Interviewer: The target is the NifU family SUF system FeS assembly protein.

Target sequence: MGLTRLDQLYRAVILDHSKDPRHKGQLDRVDAVMALRNPTCGDEIQVQVKLDDQGQVIQDVSFDGQGCTISMASASMMTEAIVGKSLDQVKDLYQTFSDLVQGKEPEQTEDLGDAVMLEGVRQFPSRVRCATLSWKALNKALENTGSGLDENTSEDIYD

Starting minibinder sequence: PSPEEFFRRNPKKFVLYYFKFLIHFDMLDRAYKELKARGYSDEEIREVLAEMFVEEMRREGEDEEIARLMLFFMFERVYLQ

Computed backbone of the complex, before any changes:
């Protein structure tokens, strides 16, 4: 990413997502849900998902909870990136985002949208968990759609 | 040099200090809103926030002058534009 684009995006995007988060709240119908907590810093994010009638596409998503600027901005960016995507696309996006913030060089980052701005988190290994918390909650929520029950909808992440 | 000119020449420091600013943003933004509500000017608030951010960066072993440049860079873009 060039410096001019990075400057523009940093200037208006990360802070905008943290101050005015998209899709924060609760859904009227929930097909999958997961809350994850980072016990080290106290960040906690719940993700709720509504699927289409065939269970194949993210029809709607919300998050709620509390955390640092990075975790809140990341959750907001995630909801915009995944709405309208298939479950396979979401798994690809999760892997791409995880690679990005860990310092790997993923090839196709354009579908991450604003979340690409969090690349700089890779310089702060202790904050990678902040950036990925909502994405991990989403991934775990989607793993549960095959079971048909929300038997484990709240977890601590252990690292 | 201006904050923008410095960081254009130093992109790795831009990314590092930007994310350190983000880590402390909640504290800085709460201070901005409180001081703004009390009637302080943006210039007065910028100086207070600069000292707050520099103090945090000092505790973290970072360069105080670069921290001040990052605060000025971000203040212009977050609150004045």
């Amino acid at each position: 990413m060039g410096l001019t684009r990075l400057d523009q995006l940093y200037r208006a995007v990360i802070l905008d997502h943290s101050k005015d988060p998209r899709h924060k709240g609760q859904l009227d119908r929930v097909d999958a849900v997961m809350a994850l907590r980072n016990p080290t810093c106290g960040d906690e994010i719940q993700v709720q998902v509504k699927l289409d009638d065939q269970g194949q596409v993210i029809q709607d998503v919300s998050f709620d909870g509390q955390g640092c600027t990075i975790s809140m901005a990341s959750a907001s960016m995630m909801t915009e990136a995944i709405v309208g995507k298939s479950l396979d696309q979401v798994k690809d996006l999760y892997q791409t985002f995880s690679d990005l913030v860990q310092g790997k060089e993923p090839e196709q980052t354009e579908d991450l949208g604003d979340a690409v701005m969090l690349e700089g988190v890779r310089q702060f290994p202790s904050r990678v968990r902040c950036a990925t918390l909502s994405w991990k909650a989403l991934n775990k929520a989607l793993e549960n759609t095959g079971s048909g029950l929300d038997e484990n909808t709240s977890e601590d992440i252990y690292d | 040099p201006s904050p923008e000119e410095f960081f254009r020449r130093n992109p790795k420091k831009f990314v590092l200090y930007y994310f350190k600013f983000l880590i402390h943003f909640d504290m800085l933004d709460r201070a901005y809103k409180e001081l703004k509500a009390r009637g302080y000017s943006d210039e007065e608030i910028r100086e207070v926030l600069a000292e707050m951010f520099v103090e945090e960066m000092r505790r973290e072993g970072e360069d105080e002058e670069i921290a001040r440049l990052m605060l000025f860079f971000m203040f212009e873009r977050v609150y004045l534009q």

Designer: Every structure and binding outcome here comes from prediction, not measurement.

Interviewer: What does R to A at position 8, in the binder's first helix, do?

Designer: The modelled interface is about as good as before. R8 rests against the target's L3, which alanine only grazes, and the binder's Y18 loses its hydrogen bond to the backbone of target R11. Neither contact seems essential here. The starting design remains the incumbent, meaning the best so far.

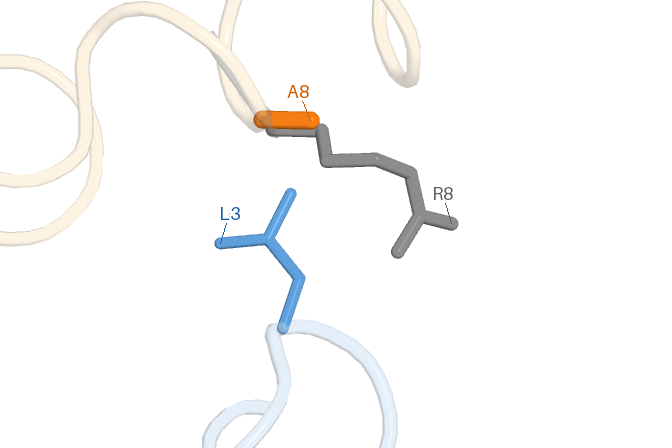
R to A at position 8 near target L3, with the old binder laid onto the new pose, the old side chain gray, the new one orange and the target blue. Each close-up shows one of several predicted models, with close polar atoms joined by dashes; the description keeps to bonds found in a majority of the models.

Interviewer: And F to G at position 19, in the second helix?

Designer: That is expected to reduce affinity sharply. F19 lies among the target's Y10, I14, L118, G120, V121 and F124. Glycine has no side chain to cover that largely hydrophobic patch and also tends to destabilize helices, which may be why no reliable binding pose emerges.

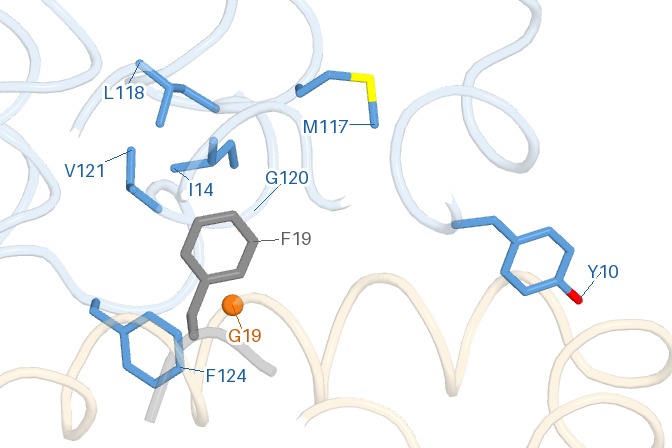
F to G at position 19, with target Y10, I14, L118, V121 and F124.

Interviewer: Next door, what about Y to F at position 18?

Designer: Predicted affinity hardly moves. Y18 leans on target Y10 and hydrogen bonds to the R11 backbone. Phenylalanine lacks the hydroxyl for that bond and settles against target I14, so the hydroxyl looks dispensable. The incumbent keeps tyrosine.

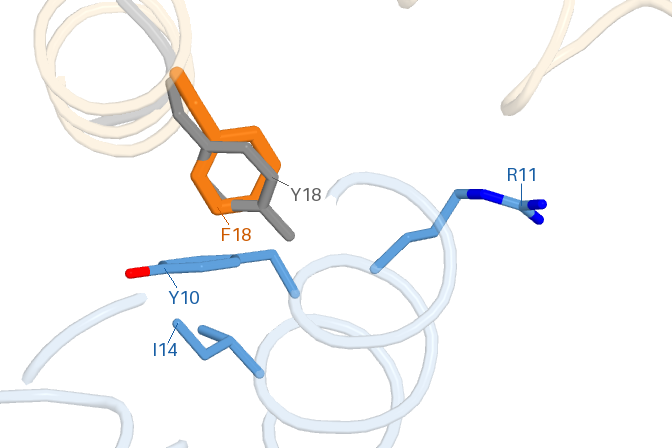
Y to F at position 18, with target Y10, R11 and I14.

Interviewer: How does Y to S at position 18 compare?

Designer: The modelled interface deteriorates badly, and the binder can no longer be placed with confidence. Serine has a hydroxyl but no ring. Since phenylalanine is tolerated, the large ring, lying against target Y10 or I14, is probably what matters.

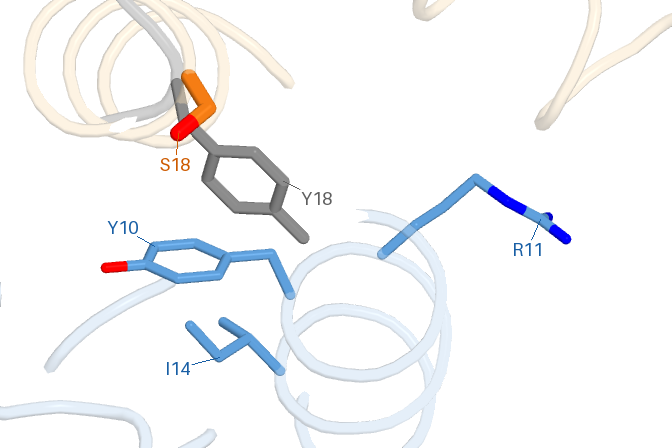
Y to S at position 18, with target Y10, R11 and I14.

Interviewer: What happens one helical turn along, with L to S at position 22?

Designer: It is computed to be strongly unfavorable. L22 nestles against the target's I14 and L15, whereas the serine design has no dependable pose. A small polar side chain is presumably a poor partner for those greasy residues.

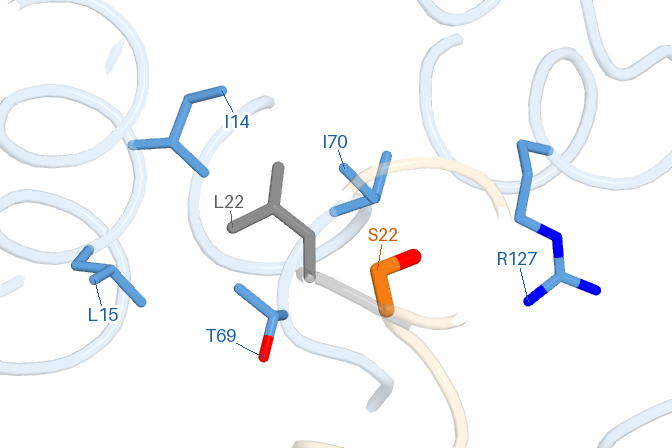
L to S at position 22, with target I14, L15, T69, I70 and R127.

Interviewer: And K to R at position 12, earlier in that helix?

Designer: The mutation is computed to be neutral. Neither side chain makes a lasting contact with the target, and the positive charge is conserved. K12 stays.

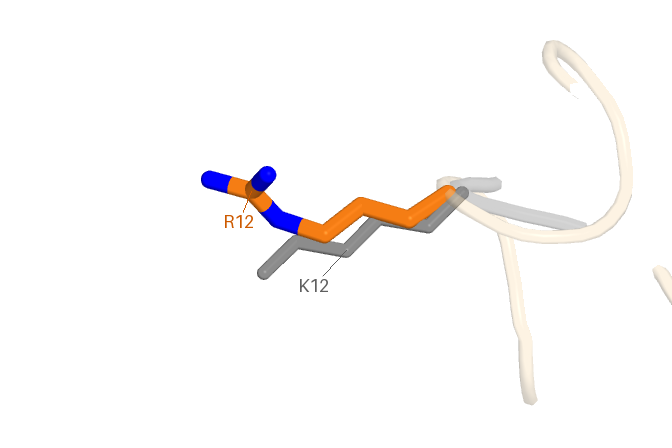
K to R at position 12, with no target residue close enough to draw.

Interviewer: In the fourth helix, what does F to H at position 73 do?

Designer: It is expected to leave affinity about the same. F73 presses against target D7, and histidine hydrogen bonds to it. That looks like better chemistry for an aspartate, but such a bond competes with water, which may cancel the benefit. The incumbent stands.

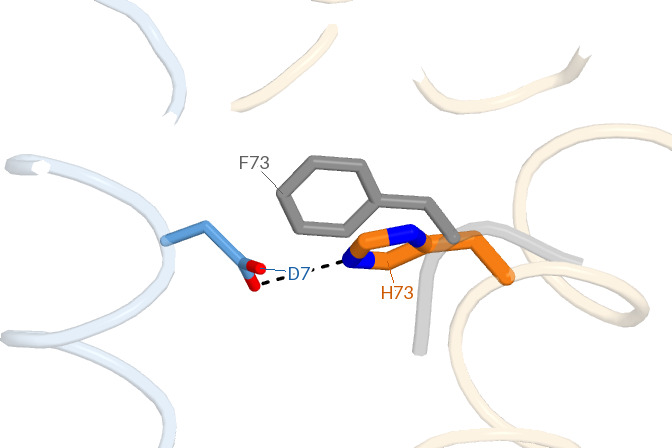
F to H at position 73, with target D7.

Interviewer: What about F to L at position 73?

Designer: The modelled interface improves greatly, and this design becomes the incumbent. Leucine only brushes target D7, where phenylalanine lies against it, so the direct contacts don't explain the gain. Possibly a branched aliphatic side chain lets the proteins settle together better than either flat ring does.

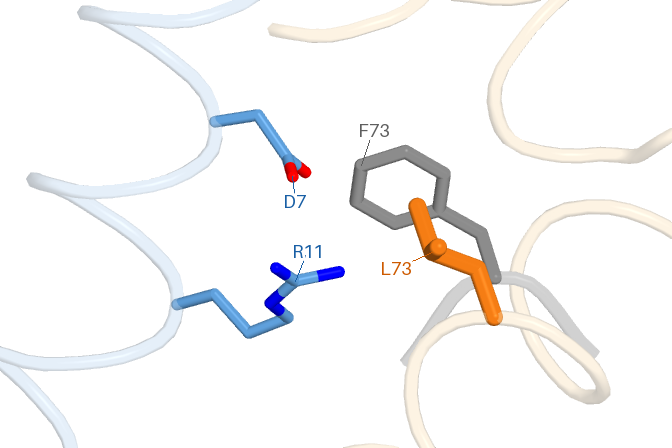
F to L at position 73, with target D7 and R11.

Interviewer: With L73 carried forward, how does F to R at position 7 fare?

Designer: There is little change in predicted affinity. In the first helix, F7 touches target L3, while arginine reaches L6 and Y10 and forms a salt bridge with D7. The binder's Y18 also gains a hydrogen bond to the target's L9 backbone, and binder R77 meets target Y10. These contacts bring no clear advantage, so F7 stays.

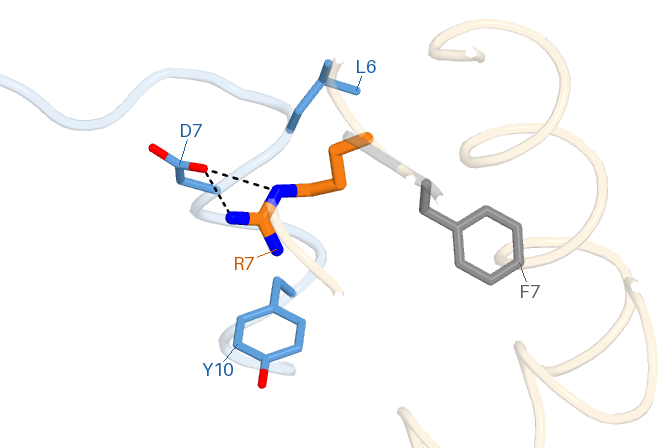
F to R at position 7, with target L6, D7 and Y10 and the old binder laid onto the new pose.

Interviewer: And R to E at position 77, in the fourth helix?

Designer: That is expected to reduce affinity. Both side chains lie against target R11, where a negative charge might seem the better match. The contacts don't account for the loss, and arginine is retained.

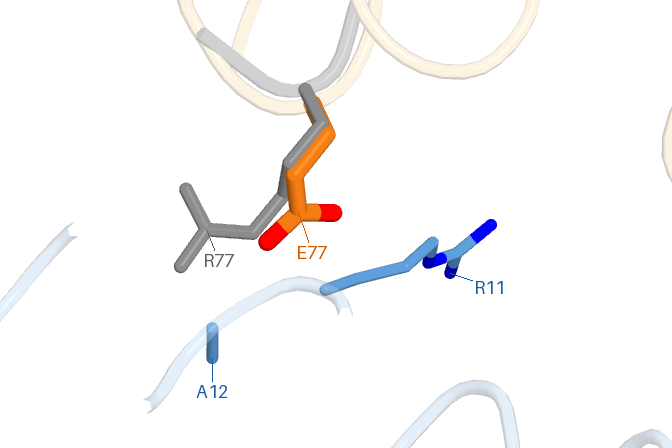
R to E at position 77, with target R11 and A12.

Interviewer: What does E to R at position 47, in the third helix, do?

Designer: The modelled interface holds roughly level. Neither residue engages the target consistently, although the binder's F19 picks up a contact with target L9. The incumbent is unchanged.

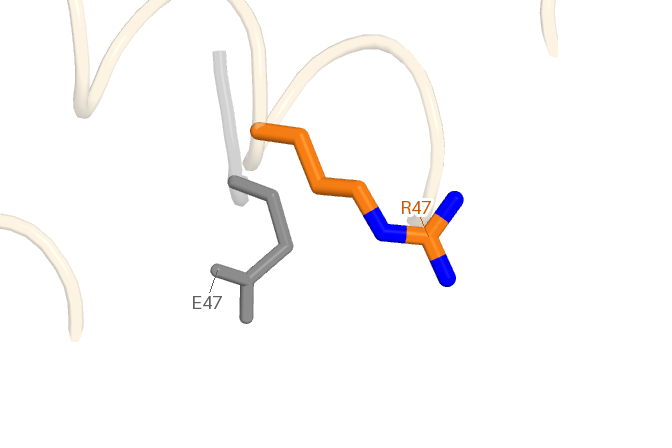
E to R at position 47, with no target residue close enough to draw.

Interviewer: How about D to E at position 26, in the second helix?

Designer: It is computed to make little difference. D26 already hydrogen bonds to target T69. The longer glutamate keeps that bond, adds one to the T69 backbone and touches C68. Its greater flexibility may offset those additions, and D26 remains.

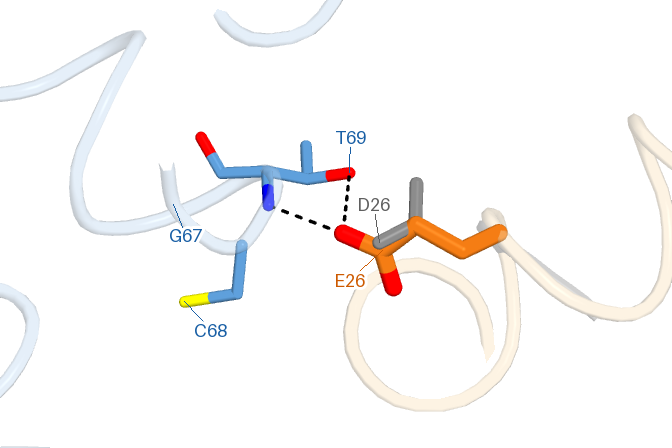
D to E at position 26, with target G67, C68 and T69.

Interviewer: What comes of combining L to Y at position 16, F to Y at position 25 and R to Q at position 46?

Designer: Together they are expected to enhance affinity, and all three enter the incumbent. Y16 keeps leucine's contact with target F124 and extends to Q123. Y25 lies against target L15 and K19 as phenylalanine does, and adds a hydrogen bond to K19. Position 46 has no stable target contact either way. Tyrosine may suit these borders between nonpolar and polar surface, but no single mutation can be credited.

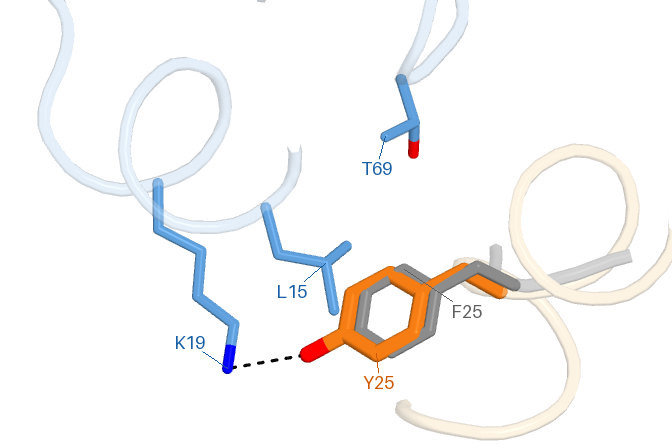
F to Y at position 25, with target L15, K19 and T69.

Interviewer: And F to M at position 14, V to A at position 15 and R to H at position 77?

Designer: The modelled interface deteriorates. F14 sits against target L6, L9 and Y10, while methionine only skims Y10 and R11. Alanine trades valine's contact with target M1 for a faint one with Q123, and position 77 shifts from target Y10 to A12. Lost hydrophobic packing is a plausible cause, though the three effects can't be separated.

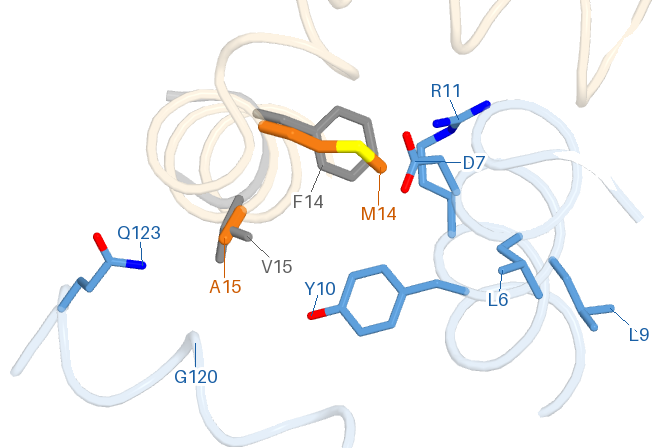
F to M at position 14 and V to A at position 15, with target L6, L9, Y10, R11 and Q123.

Interviewer: What about F to L at position 19, F to L at position 21 and L to F at position 22?

Designer: The set is computed to be very unfavorable, with no trustworthy pose. In the incumbent, F19 fits among target I14, L118, G120, V121 and F124, L22 meets I14 and L15, and F21 just reaches L15. Every replacement is still hydrophobic, which suggests that shape matters too, without singling out a position.

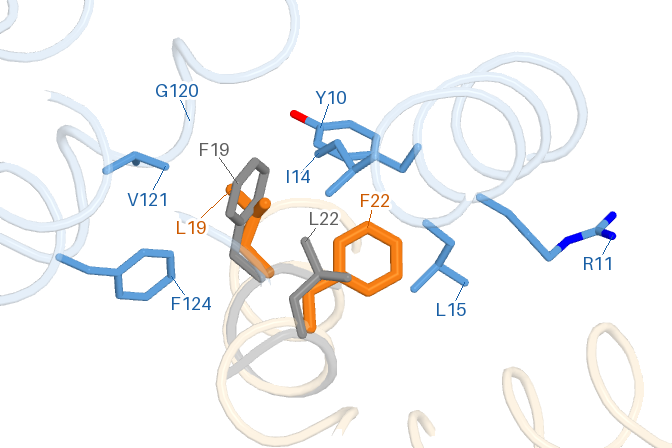
F to L at position 19 and L to F at position 22, with target Y10, I14, L15, V121 and F124.

Interviewer: How does a design fare with Y to F at position 16, Y to K at position 18 and V to L at position 78?

Designer: It is expected to reduce affinity severely, and its placement is too uncertain to describe new contacts. Beforehand, Y16 touches target Q123 and F124, Y18 rests on L9, and V78 grazes L15 and K19. Losing the ring at position 18 would fit the serine result, but the other mutations may contribute.

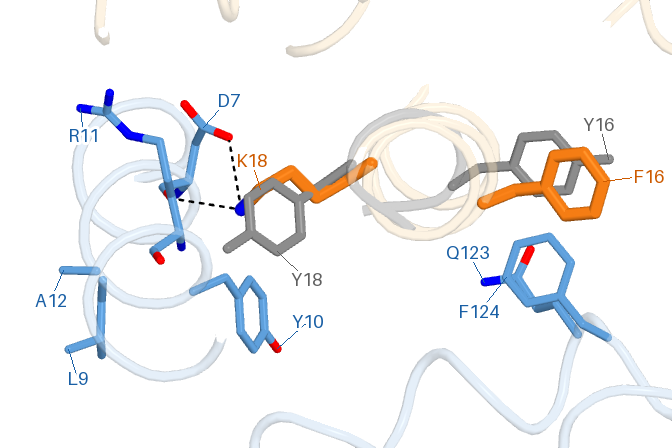
Y to K at position 18 and Y to F at position 16, with target L9, Y10, R11, Q123 and F124.

Interviewer: And F to K at position 14 alone?

Designer: That is computed to be unfavorable. Lysine forms a salt bridge with target D7 but gives up phenylalanine's packing against L6, L9 and Y10. The charge pair apparently can't replace that nonpolar contact, so F14 stays.

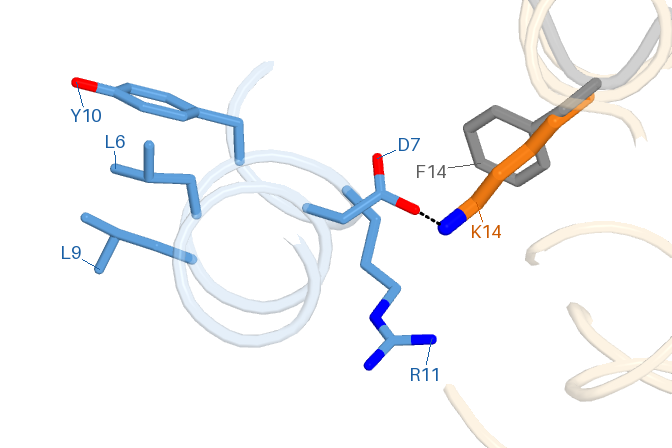
F to K at position 14, with target L6, D7, L9, Y10 and R11.

Interviewer: What does E to R at position 47 do in the present incumbent?

Designer: Here the modelled interface improves, and the mutation is kept. Position 47 still has no persistent target contact, but the binder's R8 gains a salt bridge with target D7, plus packing and a backbone hydrogen bond with Y10. The effect seems indirect and dependent on the surrounding sequence, since the same mutation is neutral without Y16, Y25 and Q46.

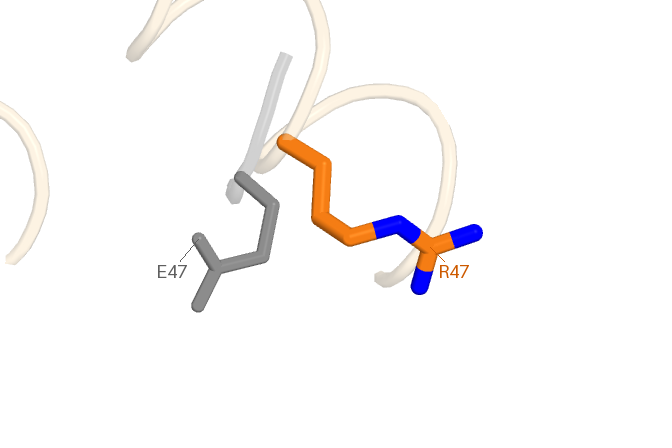
E to R at position 47, with no target residue near enough to show.

Interviewer: Which design is best overall?

Designer: This one, whose modelled interface improves greatly on the start. It carries L to Y at position 16, F to Y at position 25, R to Q at position 46, E to R at position 47 and F to L at position 73, and its interface is predicted with confidence.

Final sequence: PSPEEFFRRNPKKFVYYYFKFLIHYDMLDRAYKELKARGYSDEEIQRVLAEMFVEEMRREGEDEEIARLMLFLMFERVYLQ

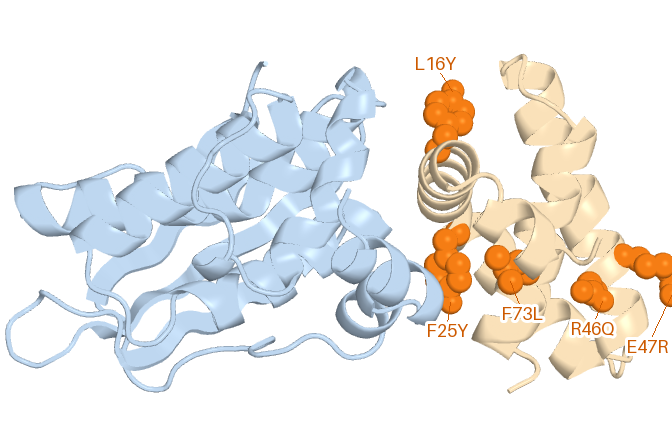
The whole final complex, with the target pale blue, the binder pale orange and side chains that differ from the start as orange spheres.

Interviewer: So what does this target want from a binder?

Designer: The predictions favor a well-fitted hydrophobic face on the binder's second helix. That means phenylalanine at 19 for the target patch around I14, L118, V121 and F124, leucine at 22 against target I14 and L15, an aromatic ring at 18, and phenylalanine at 14 against target L6, L9 and Y10.

Around that core, binder K20 and I23 flank target F124, and either acid at 26 hydrogen bonds to target T69. Tyrosines at 16 and 25 are favored as a group with Q46. In the fourth helix, the predictions prefer leucine at 73 over either ring, and arginine at 77 over glutamate. Both finish in contact with target Y10, as do binder F7 and R8. Arginine at 47 helps only in the later sequence context.

The predictions argue against shrinking the core side chains, trading them for charges or reshuffling their shapes. Extra polar contacts at the edges often change little, so they favor preserving the close nonpolar fit first.